The target was a relaxase/mobilization nuclease domain-containing protein from Campylobacter concisus.

Target sequence: MLVKFLRTYTGGGLGSINYLLNERKAAGTARVIKGDENLTRAIIKGITYKQKTCFGVLSFEEKYDFLTEEQKLKIIKDFERALLGEYMLERTNVLWVEHSDKDGRLELNFLIPKR

Starting antibody Fv, numbered sequentially along each chain: VH: DVQLQESGPSLVKPSQTLSLTCSVTGDSITSKNWSWIRKFPGNRLEYMGYVQYGGNTAYNPSLKSRISITRDTSKNQYYLDLNSVTTEDTATYYCANYRGAYWGQGTLVTVSA VL: DIVLTQSPATLSVTPGNSVSLSCRASQSVYKVLHWYQQKSHESPRLLIKFANQRQSGIPSRFSGSGSGTDFTLSINSVETEDFGMYFCQQLVKSPHTFGGGTKLEIK

Predicted complex (target, then binder):
Amino acid sequence: MLVKFLRTYTGGGLGSINYLLNERKAAGTARVIKGDENLTRAIIKGITYKQKTCFGVLSFEEKYDFLTEEQKLKIIKDFERALLGEYMLERTNVLWVEHSDKDGRLELNFLIPKR
Amino acid sequence: DVQLQESGPSLVKPSQTLSLTCSVTGDSITSKNWSWIRKFPGNRLEYMGYVQYGGNTAYNPSLKSRISITRDTSKNQYYLDLNSVTTEDTATYYCANYRGAYWGQGTLVTVSA
Amino acid sequence: DIVLTQSPATLSVTPGNSVSLSCRASQSVYKVLHWYQQKSHESPRLLIKFANQRQSGIPSRFSGSGSGTDFTLSINSVETEDFGMYFCQQLVKSPHTFGGGTKLEIK
Repeated sequence: MLVKFLRTYTGGGLGSINYLLNERKAAGTARVIKGDENLTRAIIKGITYKQKTCFGVLSFEEKYDFLTEEQKLKIIKDFERALLGEYMLERTNVLWVEHSDKDGRLELNFLIPKR
Repeated sequence: DVQLQESGPSLVKPSQTLSLTCSVTGDSITSKNWSWIRKFPGNRLEYMGYVQYGGNTAYNPSLKSRISITRDTSKNQYYLDLNSVTTEDTATYYCANYRGAYWGQGTLVTVSA
Repeated sequence: DIVLTQSPATLSVTPGNSVSLSCRASQSVYKVLHWYQQKSHESPRLLIKFANQRQSGIPSRFSGSGSGTDFTLSINSVETEDFGMYFCQQLVKSPHTFGGGTKLEIK
């Protein structure tokens, strides 16, 4: 498992959501695994900062089927706790999108509206 | 094309062990996670457990220590053992991959004296 | 265990009409909910995965929606081949429970 933090697209983070979902949903290689796309868009639209989101990916060598959904959700929860800490964990909205378009390998992408 | 086929006895006596085999063709058993599911009379489906690609297992707590799911990667097969069966274990047993895209045809097992 | 409650238990429909089947979870399953069709003497057939993604080979008249605890399977213009049992399954927490099913039958 590799952790990468990615550049935010121009457009204040909405470009990041579009990147995560648009064409890949049509091809069946992306899905929201945790969080709410519409809520995330709404929160981003309300942010006045220039850099509105934290964006990154957990990349795996394994295929998207190697982990159960329980295991994926546990990894997600453990990562959120490590990244945000106990106090901010309950106060932060995180959108998680699974990708499998890179040779079927599992990627867990995360997008966090700042604050 | 991935195919699954269950095999084993159709009749088992109470207190015995029910043993079933799932034969997998068209894919390596180590490339996916595999499940056992059963359907009781009256159309109730019960998830029994799974074995992961790396060999780890998880079981339905309602089956406690009666259940064992194992595999043989050289034969490309995985197995169900259910100990100490009663007539309430009478059901159609299915093997399937974890995500549910591939299912065997099902095998009816009757537990009767 | 997460309980999935399907309603109605039986749905009678004339071919050509549209229907919606409900599955409600006792706690959030996010979008990790699958829909299956099972006809008499056949194995379950995956229709919809992850609440809203049609499985390959499934006709476009089948669609799914929902998130959290409330989920719907919709069948537009029911065909005679669509009659049978429909089950939902959650894969969030072991055991990966199934709903009690909805029987779709000809009116």

All structures and outcomes here are a model's predictions, plausible but never measured.

## Mutant 1

Under VH S31R and R99I, the interface was predicted to become much weaker. In the parent, VH S31 only grazed target F66. VH R99 lay against target Y64 and D65 and formed salt bridges with E69 and E98, although it also sat near the target's positive R31 and K72. The mutant could not be placed reliably, and neither substitution could be blamed separately.

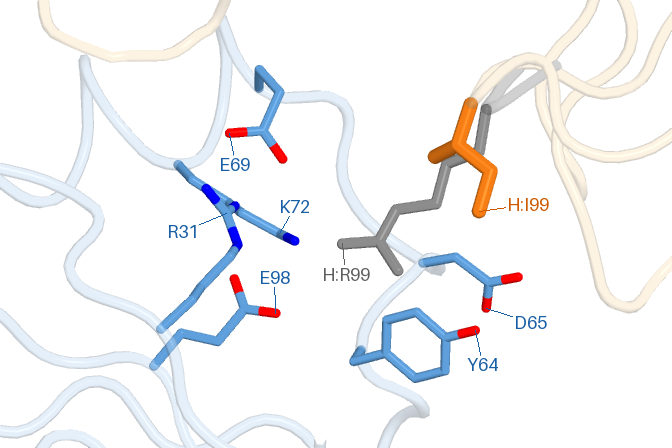
VH R99I, with the old side chain gray, the new one orange, and target residues including Y64, D65, E69 and E98 blue. These views use one predicted model apiece and draw its polar contacts as dashes; only those that persist from model to model count as bonds in the text.

## Mutant 2

The predicted affinity of the mutant carrying VH Y98N with VL L91Y and K93N sank far below the parent's. VH Y98 had rested on target T68 and hydrogen-bonded to the E69 backbone, whereas both VL residues had only brushed the target. Losing the tyrosine was a plausible cause, but there was no dependable pose to check.

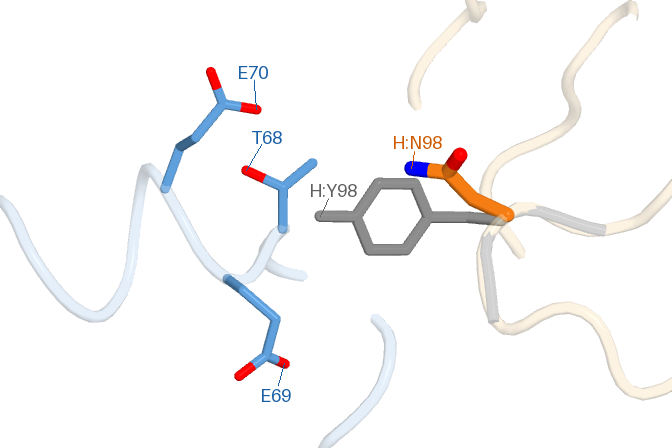
VH Y98N, laid onto the parent's pose beside target T68, E69 and E70.

## Mutant 3

On its own, VH Y98W greatly decreased the modelled affinity. Tryptophan kept an aromatic ring in CDR-H3, but added bulk and lacked the hydroxyl. No convincing complex emerged, which suggested that the site at target T68 and E69 needed tyrosine's particular shape or hydrogen bonding.

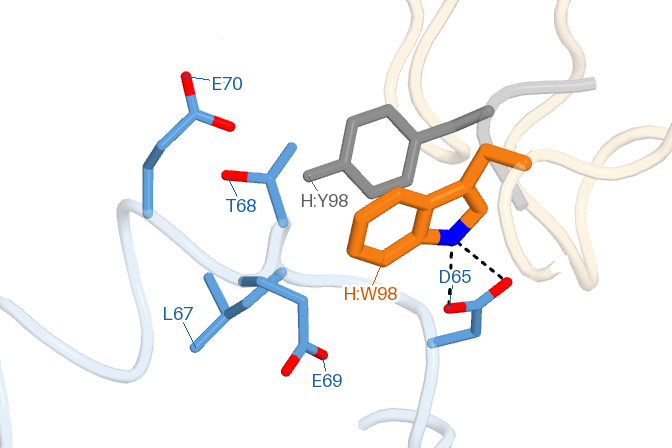
VH Y98W with target D65, L67, T68, E69 and E70.

## Mutant 4

VL V92R and K93F were tried next, and binding dropped sharply, per the model. In the parent's CDR-L3, V92 made a hydrophobic contact with target L73, while VL K93 hardly reached target E70. Without a trustworthy structure of the mutant, these modest contacts did not explain so large a loss.

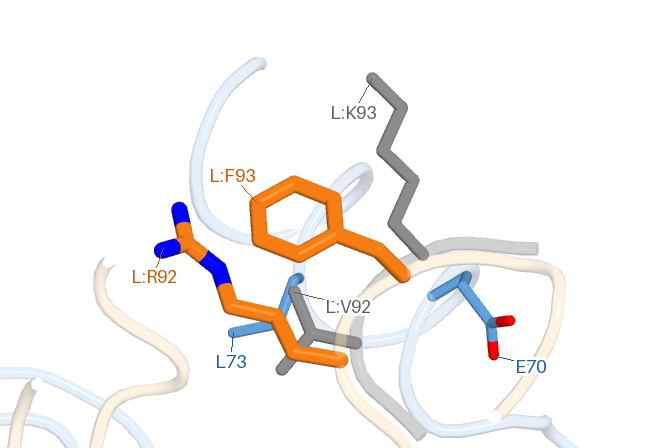
VL V92R and K93F with target E70 and L73.

## Mutant 5

With VH Y98T and VL Q53M, the binder was expected to bind less tightly. Threonine was probably too short to replace the tyrosine at target T68 and E69, and methionine lacked the amide of VL Q53, which had hydrogen-bonded to the backbone of target A30. Either could have mattered, and the mutant's pose was uncertain.

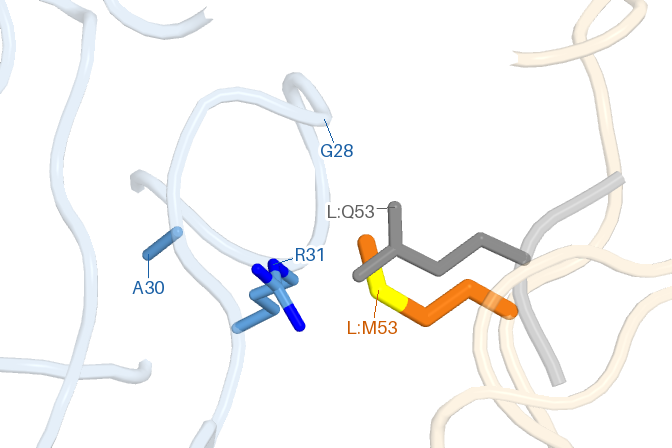
VL Q53M with target G28, A30 and R31.

## Mutant 6

Under VH N33A and Y53K plus VL S94F, the computed interface became much weaker. VH N33 had hydrogen-bonded to the backbone of target D65, VH Y53 had leaned on target F66, and the VL S94 backbone had bonded to target E70. Removing an amide and an aromatic ring from adjacent contacts may have been costly, though no reliable pose showed this.

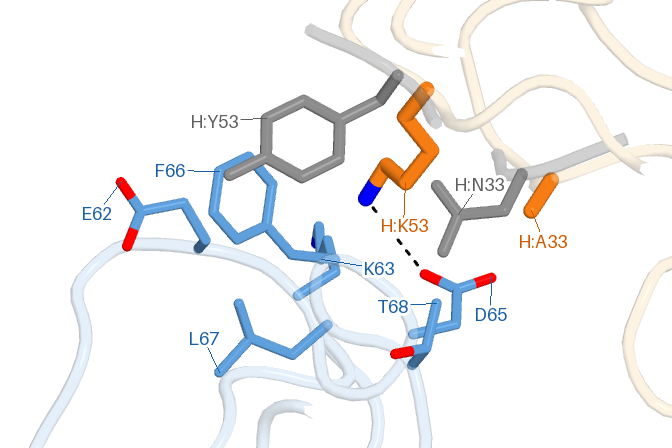
VH Y53K and N33A with the target loop around D65 and F66.

## Mutant 7

The affinity of the VH R99L, VL F50M mutant was predicted to fall far below the parent's. Leucine could not form the arginine's salt bridges, and methionine replaced a flat CDR-L2 ring that had lain against target R31 and E69. The model settled on no clear binding mode, and the two effects could not be separated.

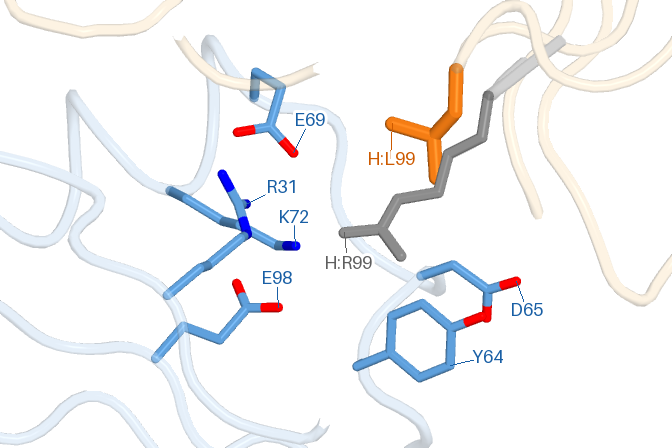
VH R99L with target R31, Y64, D65, E69, K72 and E98.

## Mutant 8

Together, VH R99D and VL Q53A greatly decreased the predicted affinity. Aspartate put a negative charge where arginine had met target D65, E69 and E98, while alanine had no side-chain group to bond with the backbone of target A30. Repulsion and a lost hydrogen bond were reasonable guesses, since the complex itself was unresolved.

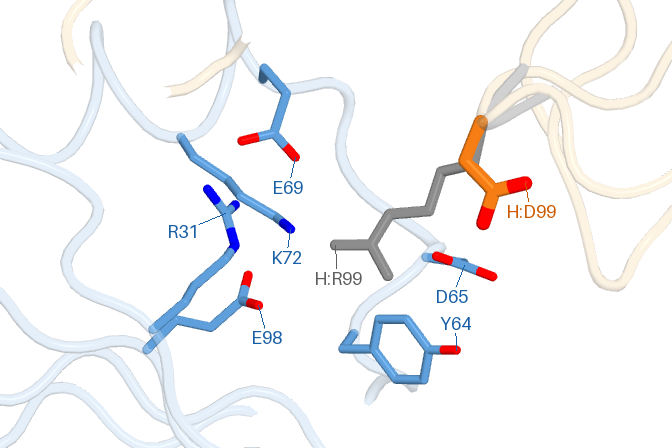
VH R99D, laid onto the parent's pose among target residues including D65, E69 and E98.

## Mutant 9

VH Q52E and Y98E were tried with VL Q53I, and modelled binding dropped steeply. VH Q52 had touched target T68 and hydrogen-bonded to Q71, while VH Y98 and VL Q53 had bonded to the target's backbone. No credible pose remained. Two new carboxylates probably suited the neighbourhood of target E69 and E70 poorly, though losing the tyrosine might have been enough.

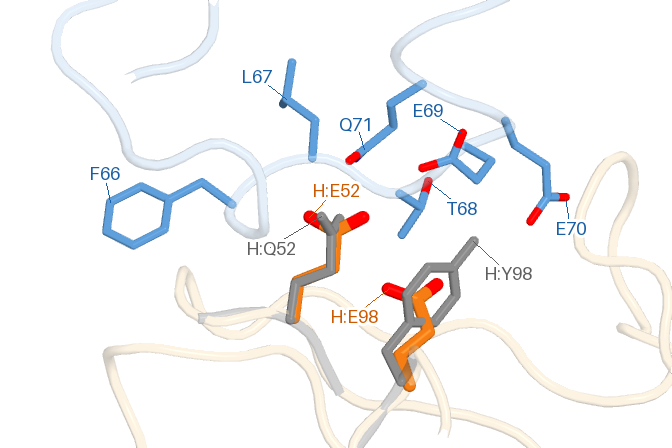
VH Q52E and Y98E, laid onto the parent's pose along target F66 to Q71.

## Mutant 10

With VL S94L alone, the binder was expected to bind more tightly. The serine had hydrogen-bonded to target E70 through its backbone, so that bond had not used its hydroxyl. Leucine only skimmed the same glutamate, and the contacts did not account for the gain. This mutant became the parent.

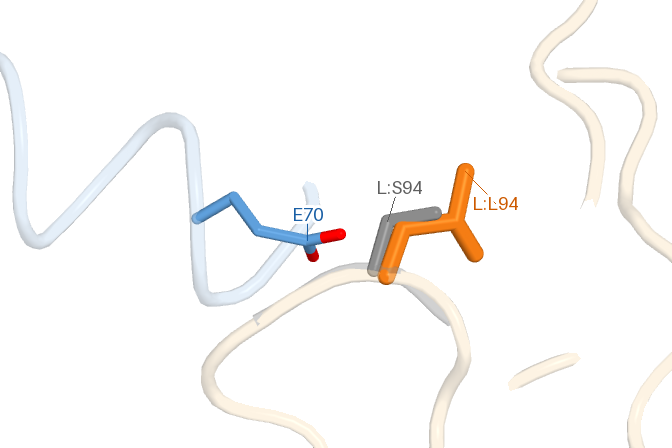
VL S94L with target E70.

## Mutant 11

Under VH Y53L with VL V92N and H96K, the interface was predicted to become far weaker. In the parent, VH Y53 met target F66, VL V92 met target L73, and VL H96 both pressed against and hydrogen-bonded to target E70. Lysine might seem a natural partner for glutamate, but perhaps it could not reproduce the ring's geometry. With three substitutions and no reliable pose, the cause stayed open.

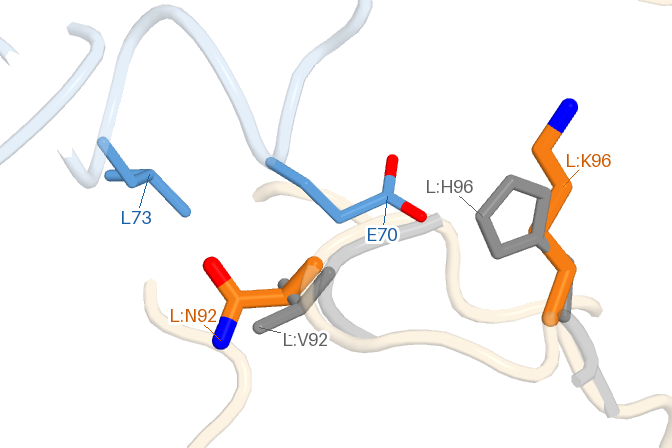
VL V92N and H96K, laid onto the parent's pose beside target E70 and L73.

## Mutant 12

The computed affinity of the VH Y53S, Y98W and R99K mutant sank far below the parent's. Serine removed the ring beside target F66, while lysine kept the positive charge near target E69. VH Y98, which in this parent also hydrogen-bonded to target E70, had already responded badly to tryptophan alone. That made it the leading suspect, although the mutant could not be positioned with confidence.

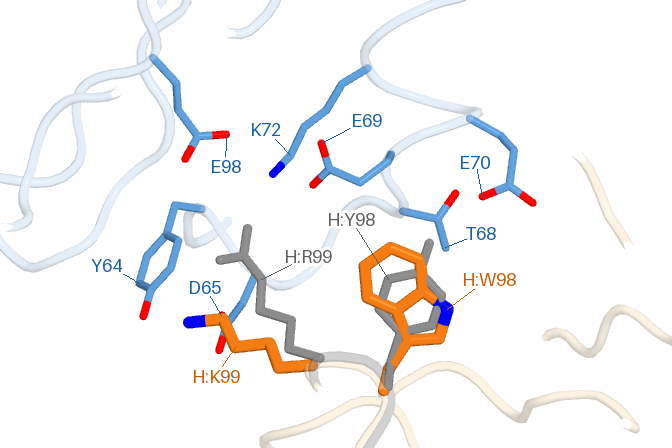
VH R99K and Y98W, laid onto the parent's pose near target D65, T68, E69 and E70.

## Mutant 13

Within VL, V32I, V92A and L94F greatly decreased the predicted affinity. The isoleucine kept the contact with target E69 and also reached L73. The alanine only grazed target E70 and L73, giving up valine's closer fit on the latter, and the phenylalanine, like leucine before it, scarcely met target E70. These small shifts did not explain the size of the loss.

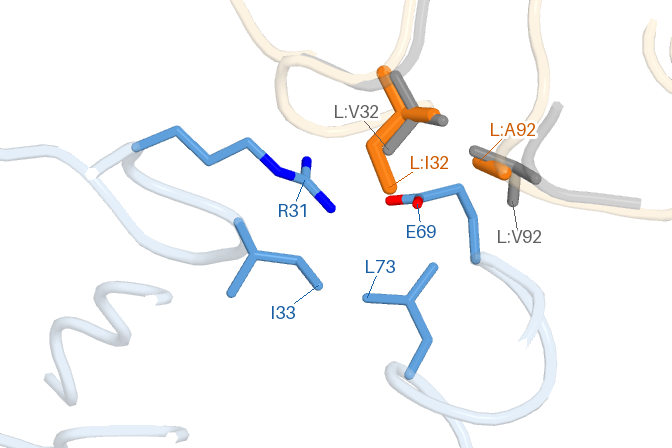
VL V32I and V92A with target R31, I33, E69 and L73.

## Mutant 14

VL K31Y, V32N and V92K were tried together, and binding rose, per the model. Where VL K31 had hardly reached target V32, tyrosine lay against it and hydrogen-bonded to the backbone of target G35. VL N32 kept the contact with target E69. Meanwhile, VL K92 only brushed target E70 and L73, and VL Y30 lost a hydrogen bond to target K77.

The new tyrosine, offering both a nonpolar face and a hydroxyl, looked like the source of the gain, but it was not tested alone. All three substitutions were carried forward.

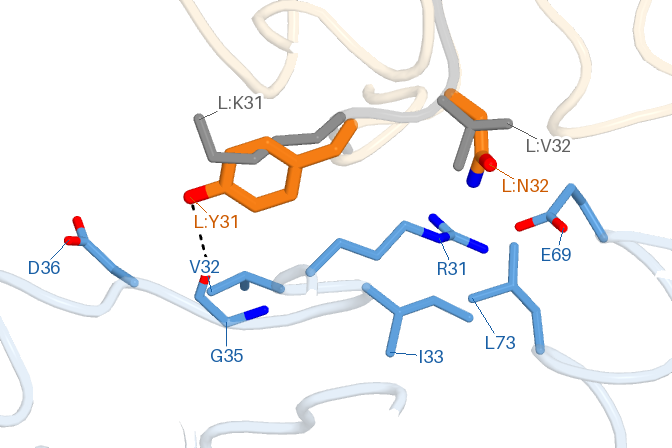
VL K31Y and V32N with target residues including V32, G35 and E69.

## Mutant 15

With VH Q52E plus VL Y31Q and K92V, the binder was expected to bind less tightly. VH E52 still bonded to target Q71 and now rested against it, but lost the contact with target T68 and the bond to the F66 backbone. VL Q31 bonded to the backbone of target V32, giving up tyrosine's packing there and its bond to target G35. VL V92 stayed as loosely engaged as the lysine.

Elsewhere, VH N33 gained contact with target T68 and VH Y50 with target E70. However, VH R99 came off target Y64, VL Y30 came off target L73, and VL L94 lost a backbone bond to target E70 that had reappeared in the parent. The gains apparently did not cover the losses.

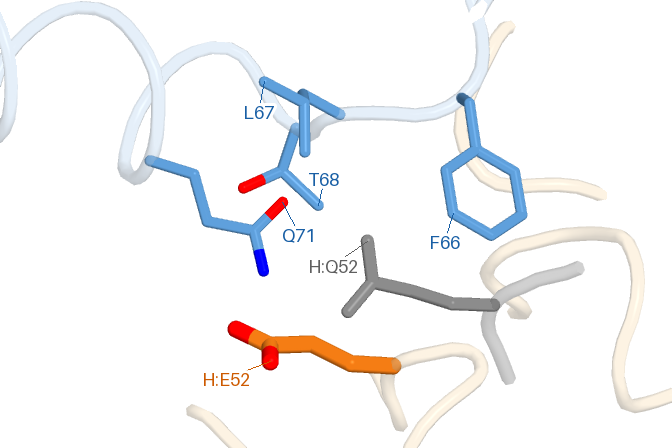
VH Q52E with target F66, L67, T68 and Q71.

## Mutant 16

Under VH R99L and VL Y30F, the modelled interface became stronger. Leucine gave up the salt bridge to target E69 and only lightly touched Y64 and D65, but it also removed a positive charge from beside target R31 and K72. VL F30 sat against target K34 and L73 just as the tyrosine had.

Relief of repulsion may have offset the lost salt bridge, though neither substitution was isolated. VH R99L had also appeared in mutant 7, so that loss may have reflected VL F50M or the different parent. Both new substitutions were kept.

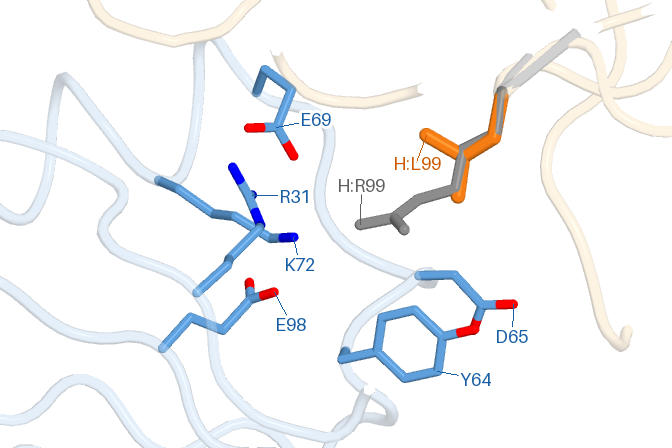
VH R99L among target R31, Y64, D65, E69, K72 and E98.

## Mutant 17

The predicted affinity of the VL F50D and K92H mutant fell far below the parent's. VL F50 had covered target R31 and E69, whereas VL K92 was only marginally in contact. Trading that ring for a short carboxylate near a target glutamate seemed the likelier problem, but no dependable pose supported the inference.

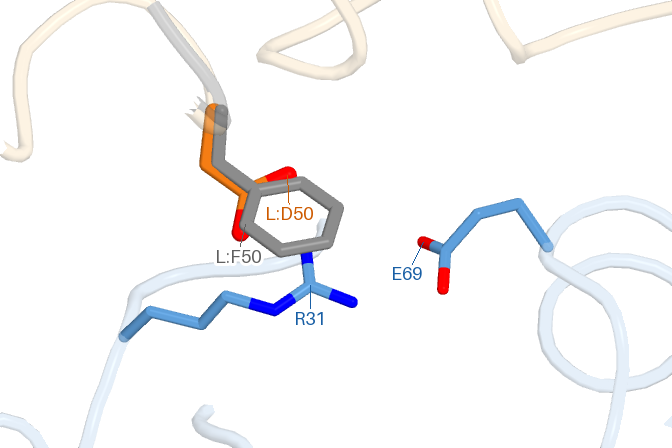
VL F50D, laid onto the parent's pose beside target R31 and E69.

## The resulting design

The best design was mutant 16, predicted to bind far better than the start. It carried VH R99L and VL Y30F, K31Y, V32N, V92K and S94L, and its interface was modelled with confidence.

Final sequence: VH: DVQLQESGPSLVKPSQTLSLTCSVTGDSITSKNWSWIRKFPGNRLEYMGYVQYGGNTAYNPSLKSRISITRDTSKNQYYLDLNSVTTEDTATYYCANYLGAYWGQGTLVTVSA VL: DIVLTQSPATLSVTPGNSVSLSCRASQSVFYNLHWYQQKSHESPRLLIKFANQRQSGIPSRFSGSGSGTDFTLSINSVETEDFGMYFCQQLKKLPHTFGGGTKLEIK

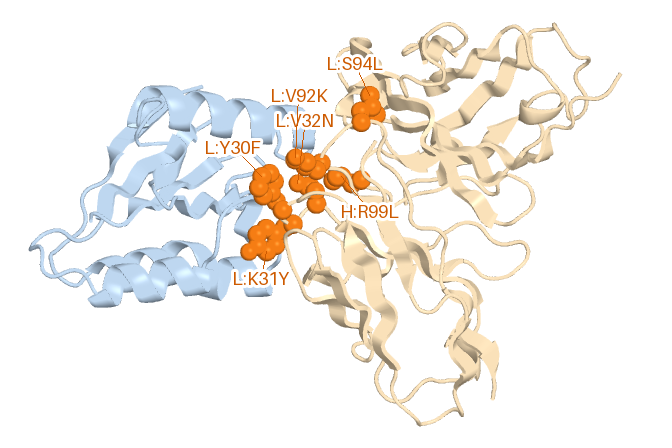
The whole final complex, with the target pale blue, the binder pale orange and the side chains that differ from the start as orange spheres.

## What the predictions favored

Along target D65 to Q71, the predictions favored aromatic rings and neutral hydrogen-bonding groups. VH Y50 and Y98 lay against target T68, VH Y53 met target F66, and the amides VH N33 and Q52 bonded to the target's backbone. Target E70 was held by VH Y98, VL H96 and the backbone of VL L94. Only two preferences rested on single substitutions: tyrosine over tryptophan at VH 98, and leucine over serine at VL 94.

Along target A30 to G35, with E69 and L73 nearby, they favored rings at VL 30, 31 and 50, with VL Y31 and Q53 supplying hydrogen bonds to the target's backbone. VH 99 did not need a salt bridge in the final setting, nor VL 92 a hydrophobic side chain, although most combinations that changed either fared poorly.

The main things to avoid were replacing VH Y98, removing the rings at VH 53, VL 50 or VL 96, and placing acids at VH 52, 98 or 99 or VL 50, near an already acidic stretch of the target. Most of those warnings came from combined substitutions, so they were less certain for any one position.